Changing a minibinder against a carboxypeptidase regulatory-like domain

The target is a carboxypeptidase regulatory-like domain-containing protein from Planctomycetia.

Target sequence: MNRSWIPTRRHSCFGLLLLAAIASTVGCGDNRRQGIEGTVTFDGQPVPNGNISFIPQGDARGPTAGAVIKDGRFTIDRARGTFTGTFRVEIVAARETAETVADPVTGERVSLREQYIPAKYNVQSELTAEIEAGGSNRLKYELTSK

Starting binder sequence: GLSPEERRRIFLRLFRRLLKIIRRRRENGDPDDEELEIAASEFLQSSPIPINMDRLIREAERLPPEEFQRILDAAQ

Predicted complex (target, then binder):
Amino acid sequence: MNRSWIPTRRHSCFGLLLLAAIASTVGCGDNRRQGIEGTVTFDGQPVPNGNISFIPQGDARGPTAGAVIKDGRFTIDRARGTFTGTFRVEIVAARETAETVADPVTGERVSLREQYIPAKYNVQSELTAEIEAGGSNRLKYELTSK
Amino acid sequence: GLSPEERRRIFLRLFRRLLKIIRRRRENGDPDDEELEIAASEFLQSSPIPINMDRLIREAERLPPEEFQRILDAAQ
């Protein structure tokens, strides 16, 4: 009897995908990322609600990172953090004003909001951060209206 | 200070970014709630009126795909 019949090896593609998944898992640790935490005040008061962003500057590499500011505090876990280096920092916050308008959808009176953080702390930022490996990157931003 | 036109451009840019994050979540089922929270907060900081962000996000996540895409295109 002829023994030339060879079972097809259709499972090779599945094995290759499994190897790729294993390689991704083994090599995917991002231990270069750093956690960041800190505080933000404006004219001596904690910023109640806002956002902070860390943008790579100069030869710093990696993604932009950011956090919500809540009650003058922010935290960026290591998993979402930056690499080491120098970063430009942008801070924004809005607050309600005494002025009201009619909501164009509901007709209800709502308070207007203003972004009150000066441009030198966001679109024209003068703020920086130095982010270092292995330490707590604990930052303090004391912003002023002047 | 920023001109009204500059504020509007920032508002629309942040709205478009928020919508792209929501689209990614709808398409992939990505549970990255922290990314969404950050983008929603940043958009809210650019808004001249109060927005119920939880409601806006829930409504956007439930829109038919065609309607969602029309809103995304209009935010250009």

Every structure and binding effect here is inferred by computation, not observed in an experiment.

Step 1. Q: Does changing Pro50 to Val make the binder stickier to the target? A: No, it is predicted to be about equally sticky. In the loop after the binder's second helix, Pro50 rests against target Val110 and Arg113. Valine keeps Arg113 and trades Val110 for target Glu96 and Ser111. Its backbone, which has the NH that proline lacks, also hydrogen-bonds to that of Ser111. Binder Ser47 loses its bond to Arg113, so gains and losses may cancel. The starting sequence remains the working design.

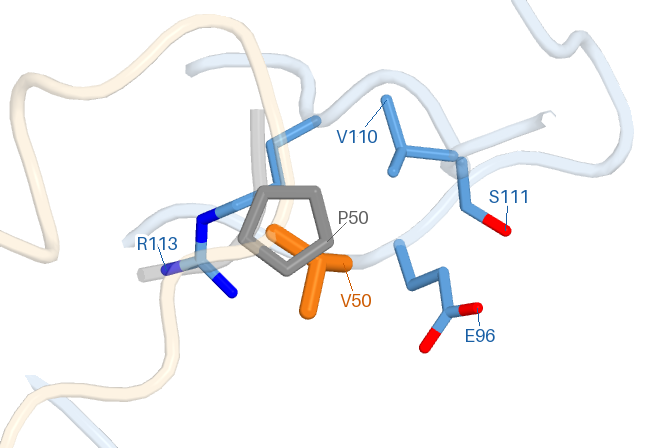
Pro50 to Val, with the old side chain in gray, the new one in orange, and target Glu96, Val110, Ser111 and Arg113 in blue. In every panel, a dashed line is a polar contact in that particular model; some don't hold up in repeat predictions, and the text doesn't count them.

Step 2. Q: True or false: changing Glu34 to Val, Ile38 to Val, Ser41 to Arg and Ile49 to Tyr makes a weaker binder. A: True, it is predicted to be much weaker. The variant has no reliable placement, so its contacts are unknown. Valine cannot make Glu34's salt bridge to target Arg80, and arginine may crowd the spot where Ser41 meets target Asn51 and Val68, but no single change can be blamed.

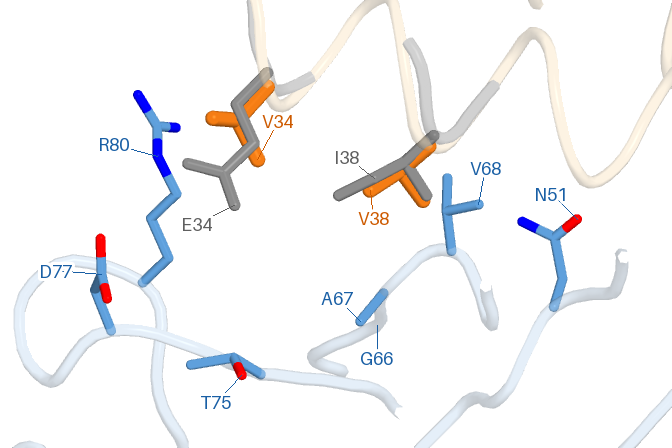
Ile38 to Val and Glu34 to Val, laid onto the earlier pose near target Asn51, Ala67, Asp77 and Arg80.

Step 3. Q: After Ile38 to Phe, Leu44 to Arg, Gln45 to Met and Pro50 to Gln, does the binder bind more or less avidly? A: Far less avidly, the prediction suggests. The binder shifts position. Its Arg44 puts a positive charge beside target Arg113, where leucine made a close contact, and Met45 loses glutamine's hydrogen bond to the backbone of target Ala94. Either could outweigh the new bonds from binder Gln50 to target Ser111 and Arg113.

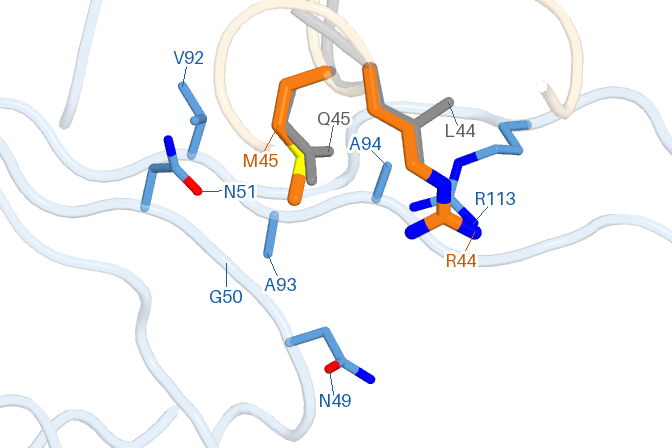
Gln45 to Met and Leu44 to Arg near target Val92, Ala94 and Arg113, with the old binder laid onto the new pose.

Step 4. Q: Might the variant with Ile38 to Trp, Glu42 to Ser, Ser47 to Tyr and Pro50 to Trp be expected to bind more poorly? A: Yes, much poorer binding is expected. Binder Trp38 spreads across target Thr64 to Ala67 and hydrogen-bonds to target Asn51, Ile52 and Ser53. Binder Ser42 bonds to Asn51, while Tyr47 loses serine's bond to target Arg113. The contacts look richer overall and do not explain the decline.

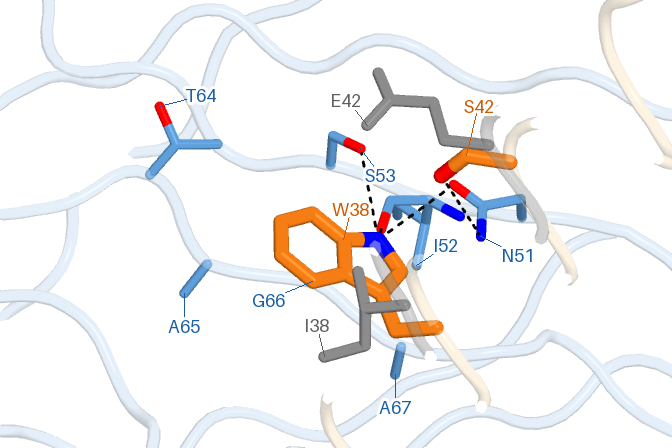
Ile38 to Trp and Glu42 to Ser beside target Asn51 to Ser53 and Thr64 to Ala67.

Step 5. Q: Does Glu42 to Arg make the binder stickier? A: No, it is modelled as far less sticky. In the second helix, Glu42 lies against target Asn51. Arginine reaches on to target Val92 and forms a salt bridge with target Glu90, but the binder shifts and its Asp32 loses a salt bridge to target Arg80. The long, charged side chain may fit only at the expense of the wider interface.

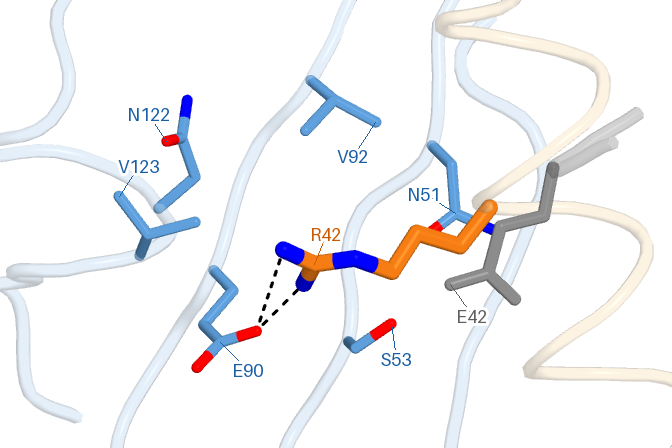
Glu42 to Arg near target Asn51, Glu90 and Val92.

Step 6. Q: True or false: Ile10 to Phe, Glu37 to Ala, Gln45 to Glu and Ile49 to Pro together weaken the binder. A: True, a large loss is predicted. No dependable complex emerges. Binder Gln45 normally sits against target Gly50, Val92 and Ala93 and bonds to the Ala94 backbone. Glutamate would put a charge there and remove a hydrogen-bond donor, though the other changes may matter too.

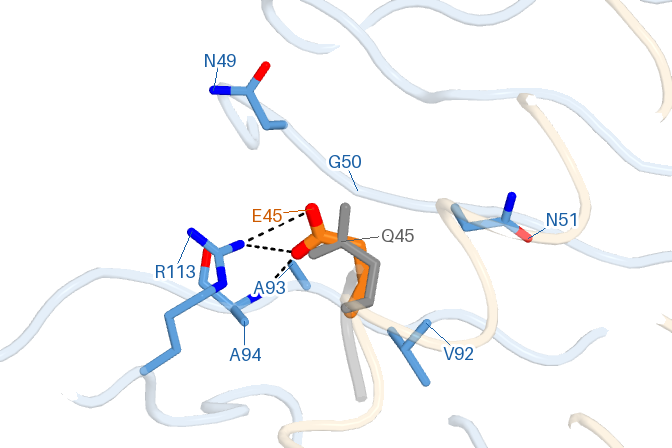
Gln45 to Glu near target Gly50, Val92, Ala93 and Ala94.

Step 7. Q: After Pro48 to Glu, does the binder bind more or less avidly? A: Much less avidly, by prediction. This loop position keeps its backbone hydrogen bond with target Arg113, and glutamate gains no salt bridge. Binder Leu44 loses its bond to Arg113, and binder Asp32 its bridge to target Arg80. Proline's rigidity may be what holds the loop in a useful shape.

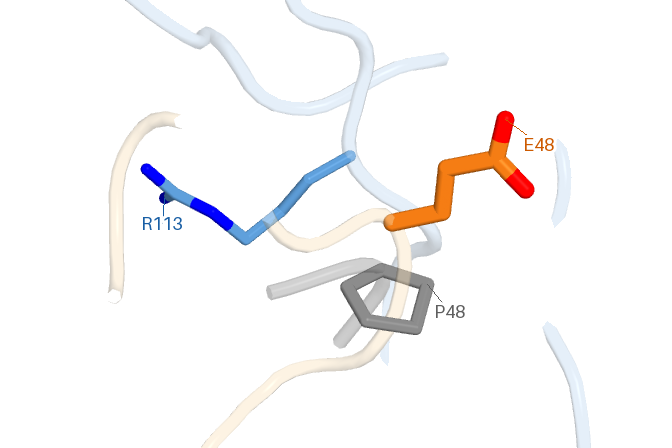
Pro48 to Glu beside target Arg113.

Step 8. Q: Might the Leu44 to Ala variant be expected to bind more poorly? A: No, it is expected to bind better. In the second helix, Leu44 leans on target Arg113, which alanine only grazes. Meanwhile, binder Leu2, Glu6 and Ile10 gain contacts with target Pro118, Ala119 and Asn122, respectively. Removing bulk may let the first helix settle onto the target. This becomes the working design.

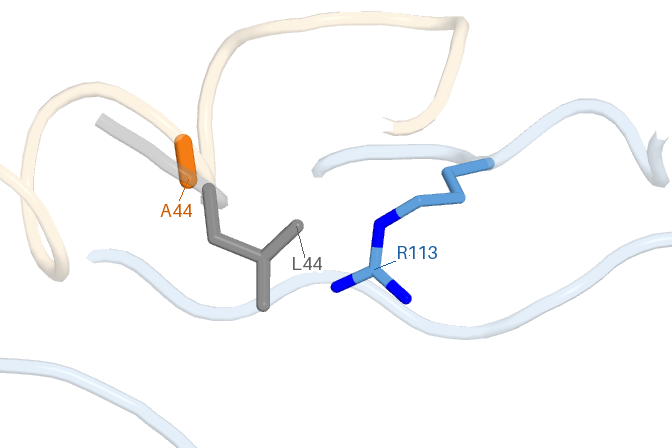
Leu44 to Ala beside target Arg113.

Step 9. Q: Do Leu2 to Asn, Arg9 to Asn, Ile10 to Arg and Pro48 to Trp make the binder stickier? A: No, it is computed to be far less sticky. Binder Leu2 lies against target Gln115, Ile117 and Pro118, Arg9 against target Val123, and Ile10 against target Asn122 and Val123. None of their polar replacements holds a lasting contact, suggesting that this surface prefers nonpolar partners. Binder Trp48 keeps its backbone bond to target Arg113, but losing that proline may also cost something.

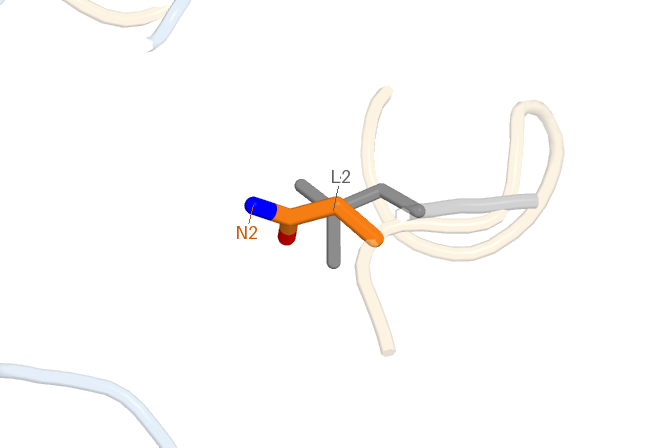
Leu2 to Asn, with the old binder laid onto the new pose and no target residue close enough to draw.

Step 10. Q: True or false: Ser47 to Asp makes a weaker binder. A: False, predicted binding hardly shifts. Both side chains only skim target Arg113 from the binder's loop, so the new negative charge finds no salt bridge. The working design keeps serine.

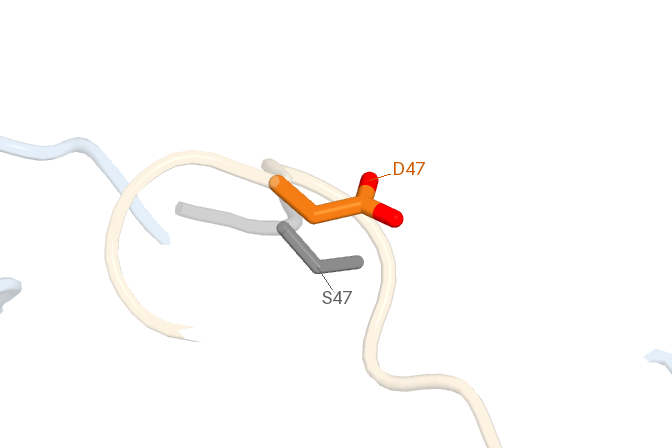
Ser47 to Asp, with no target residue close enough to draw.

Step 11. Q: After Ser41 to Gly, does the binder bind more or less avidly? A: More avidly, according to the prediction. Glycine gives up serine's hydrogen bond from the second helix to target Asn51. However, binder Leu2 gains target Tyr116, Ile10 gains target Ala119, and Glu6 bonds to the Ala119 backbone. Binder Arg13 leaves both the like-charged target Arg88 and its salt bridge with target Glu90. Extra room at position 41 may allow a better overall fit. Gly41 joins Ala44 in the working design.

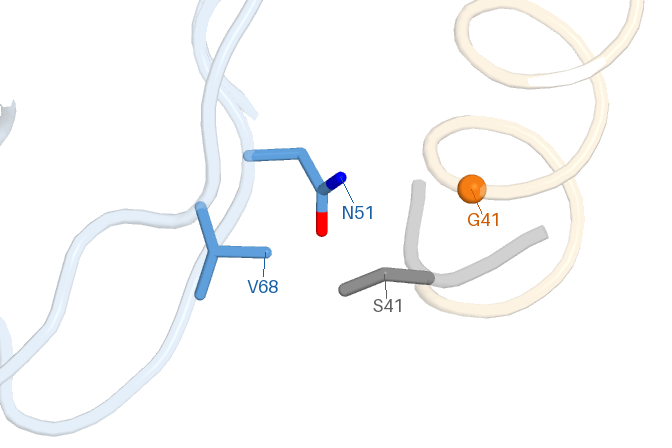
Ser41 to Gly near target Asn51 and Val68.

Step 12. Q: Might the Ser46 to Asn variant be expected to bind more poorly? A: Yes, it is expected to bind far more poorly. At the end of the second helix, serine only brushes target Gln115, whereas asparagine presses against it. Binder Leu2 loses target Tyr116, Ile117 and Pro118, so the larger side chain may push the binder's N-terminus away.

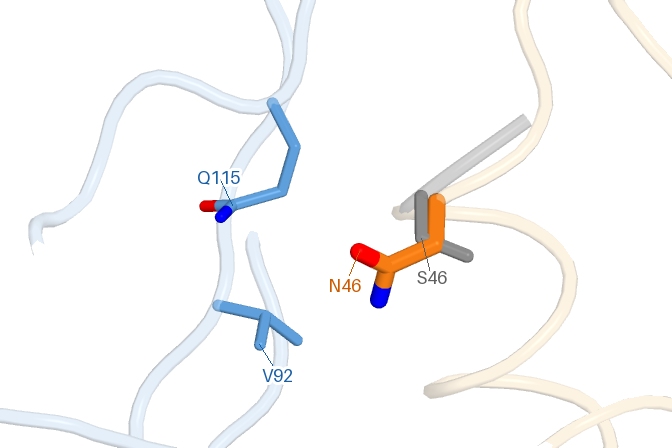
Ser46 to Asn near target Val92 and Gln115.

Step 13. Q: Do Arg13 to Glu, Asp32 to Gly, Glu34 to Asp and Glu42 to Met make the binder stickier? A: Yes, it is predicted to be stickier. Binder Glu42 bonds to target Ser53 but sits near the like-charged target Glu90. Neutral, flexible methionine removes that repulsion and nestles among target Asn51, Ile52, Ser53, Glu90 and Val92. Binder Asp34 pairs with target Arg80, where glutamate paired with target Arg33. Binder position 13 still touches target Val123, and position 32 still has no stable contact. Met42 is a plausible contributor, but the credit cannot be divided. All four changes enter the working design.

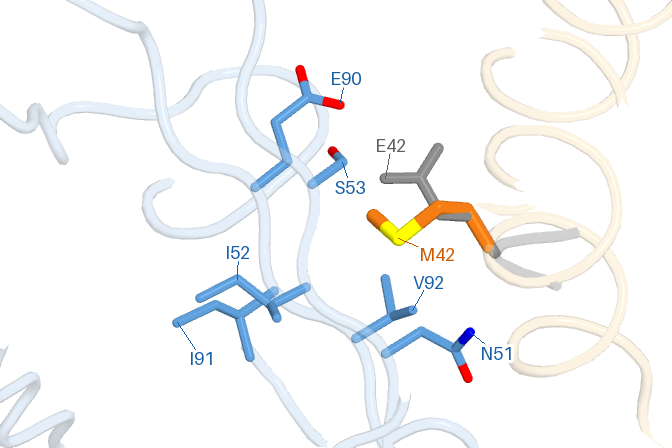
Glu42 to Met among target Asn51, Ile52, Ser53, Glu90 and Val92.

Step 14. Q: True or false: Ser47 to Glu makes a weaker binder. A: False, modelled binding stays about the same. Though longer than aspartate, glutamate also remains at the fringe of target Arg113. Binder Ile49 picks up target Val101 without clear benefit, and the change is not kept.

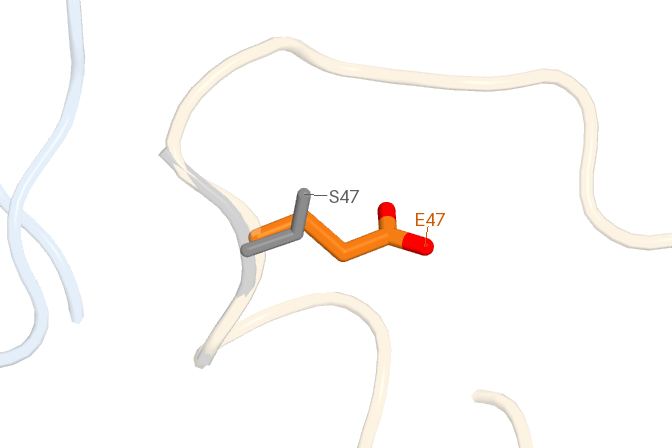
Ser47 to Glu, with no target residue close enough to draw.

Step 15. Q: After Glu13 to Pro, does the binder bind more or less avidly? A: Apparently neither, as predicted binding looks unchanged. Proline keeps the contact with target Val123, although it tends to distort helices. Binder Leu2 and Glu6 lose target Ile117 and Ala119, while binder Gln45 gains a bond to target Asn49, perhaps compensating. Glu13 stays.

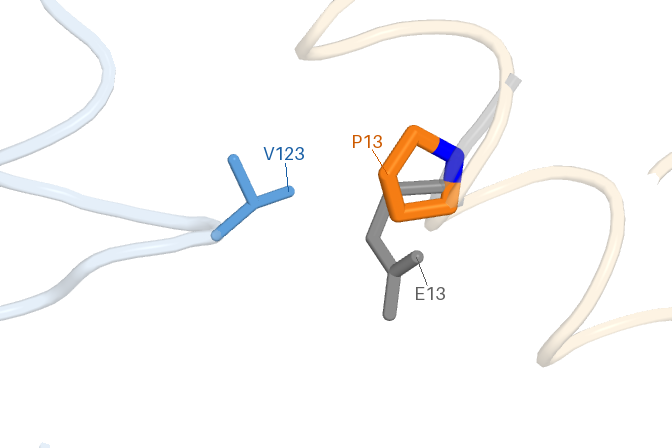
Glu13 to Pro beside target Val123.

Step 16. Q: Might the variant with Arg9 to Leu, Ile38 to Phe, Ile49 to Val and Pro50 to Ile be expected to bind more poorly? A: Yes, much poorer binding is expected. The variant finds no trustworthy position on the target. Phenylalanine may be too bulky where binder Ile38 meets target Thr64 to Gly66, and valine may fall short of Ile49's contact with target Pro104. Neither effect is isolated.

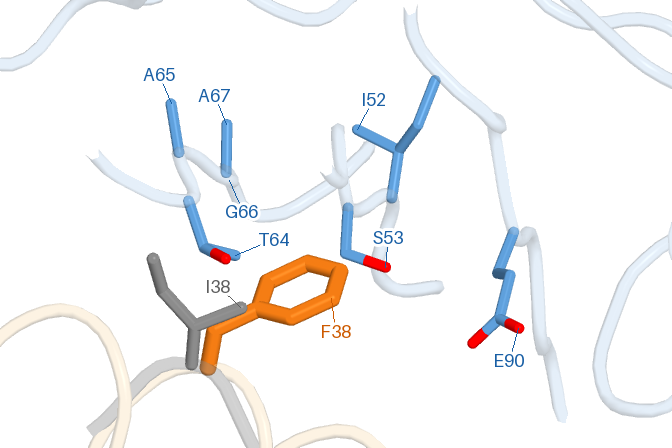
Ile38 to Phe, laid onto the earlier pose near target Thr64, Ala65 and Gly66.

The best design overall comes from step 13. It carries Glu13, Gly32, Asp34, Gly41, Met42 and Ala44, and is predicted to bind far better than the start, with a confidently modelled interface.

Final binder sequence: GLSPEERRRIFLELFRRLLKIIRRRRENGDPGDDELEIAAGMFAQSSPIPINMDRLIREAERLPPEEFQRILDAAQ

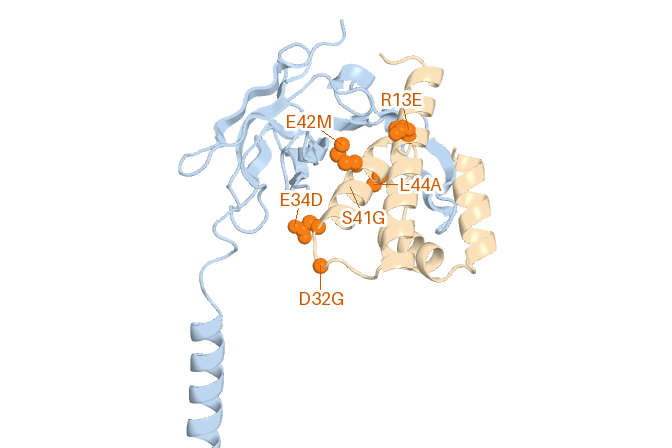
The final complex, with the target in pale blue, the binder in pale orange and the side chains that differ from the start as orange spheres.

The predictions favor a second helix that lies close against the target's strands. Binder Ile38 covers target Thr64 to Gly66, uncharged Met42 fits between target Asn51 and Val92, and Gln45 hydrogen-bonds to target Asn51, Ala94 and Arg113. Acidic binder residues at 34 and 37 pair with target Arg80, and small ones suit 41, 44 and 46.

They also favor nonpolar binder residues at 2, 10 and 14, along the target stretch from Tyr116 to Val123. Binder Glu6 bonds to the backbone of target Ala119, while binder Arg7 and Arg17 pair with target Glu114 and Glu90. In the binder's loop, proline is preferred at 48, beside target Arg113, and Ile49 meets target Pro104. Binder positions 13, 47 and 50 tolerate some substitutions.

The predictions argue most directly against arginine at binder position 42, asparagine at 46 and glutamate at 48. Replacing binder Ile38 or Gln45, or making positions 2 and 10 polar, also looks risky, though those changes appear only in combinations. On this target, a new contact seems worthwhile only if both helices stay well seated.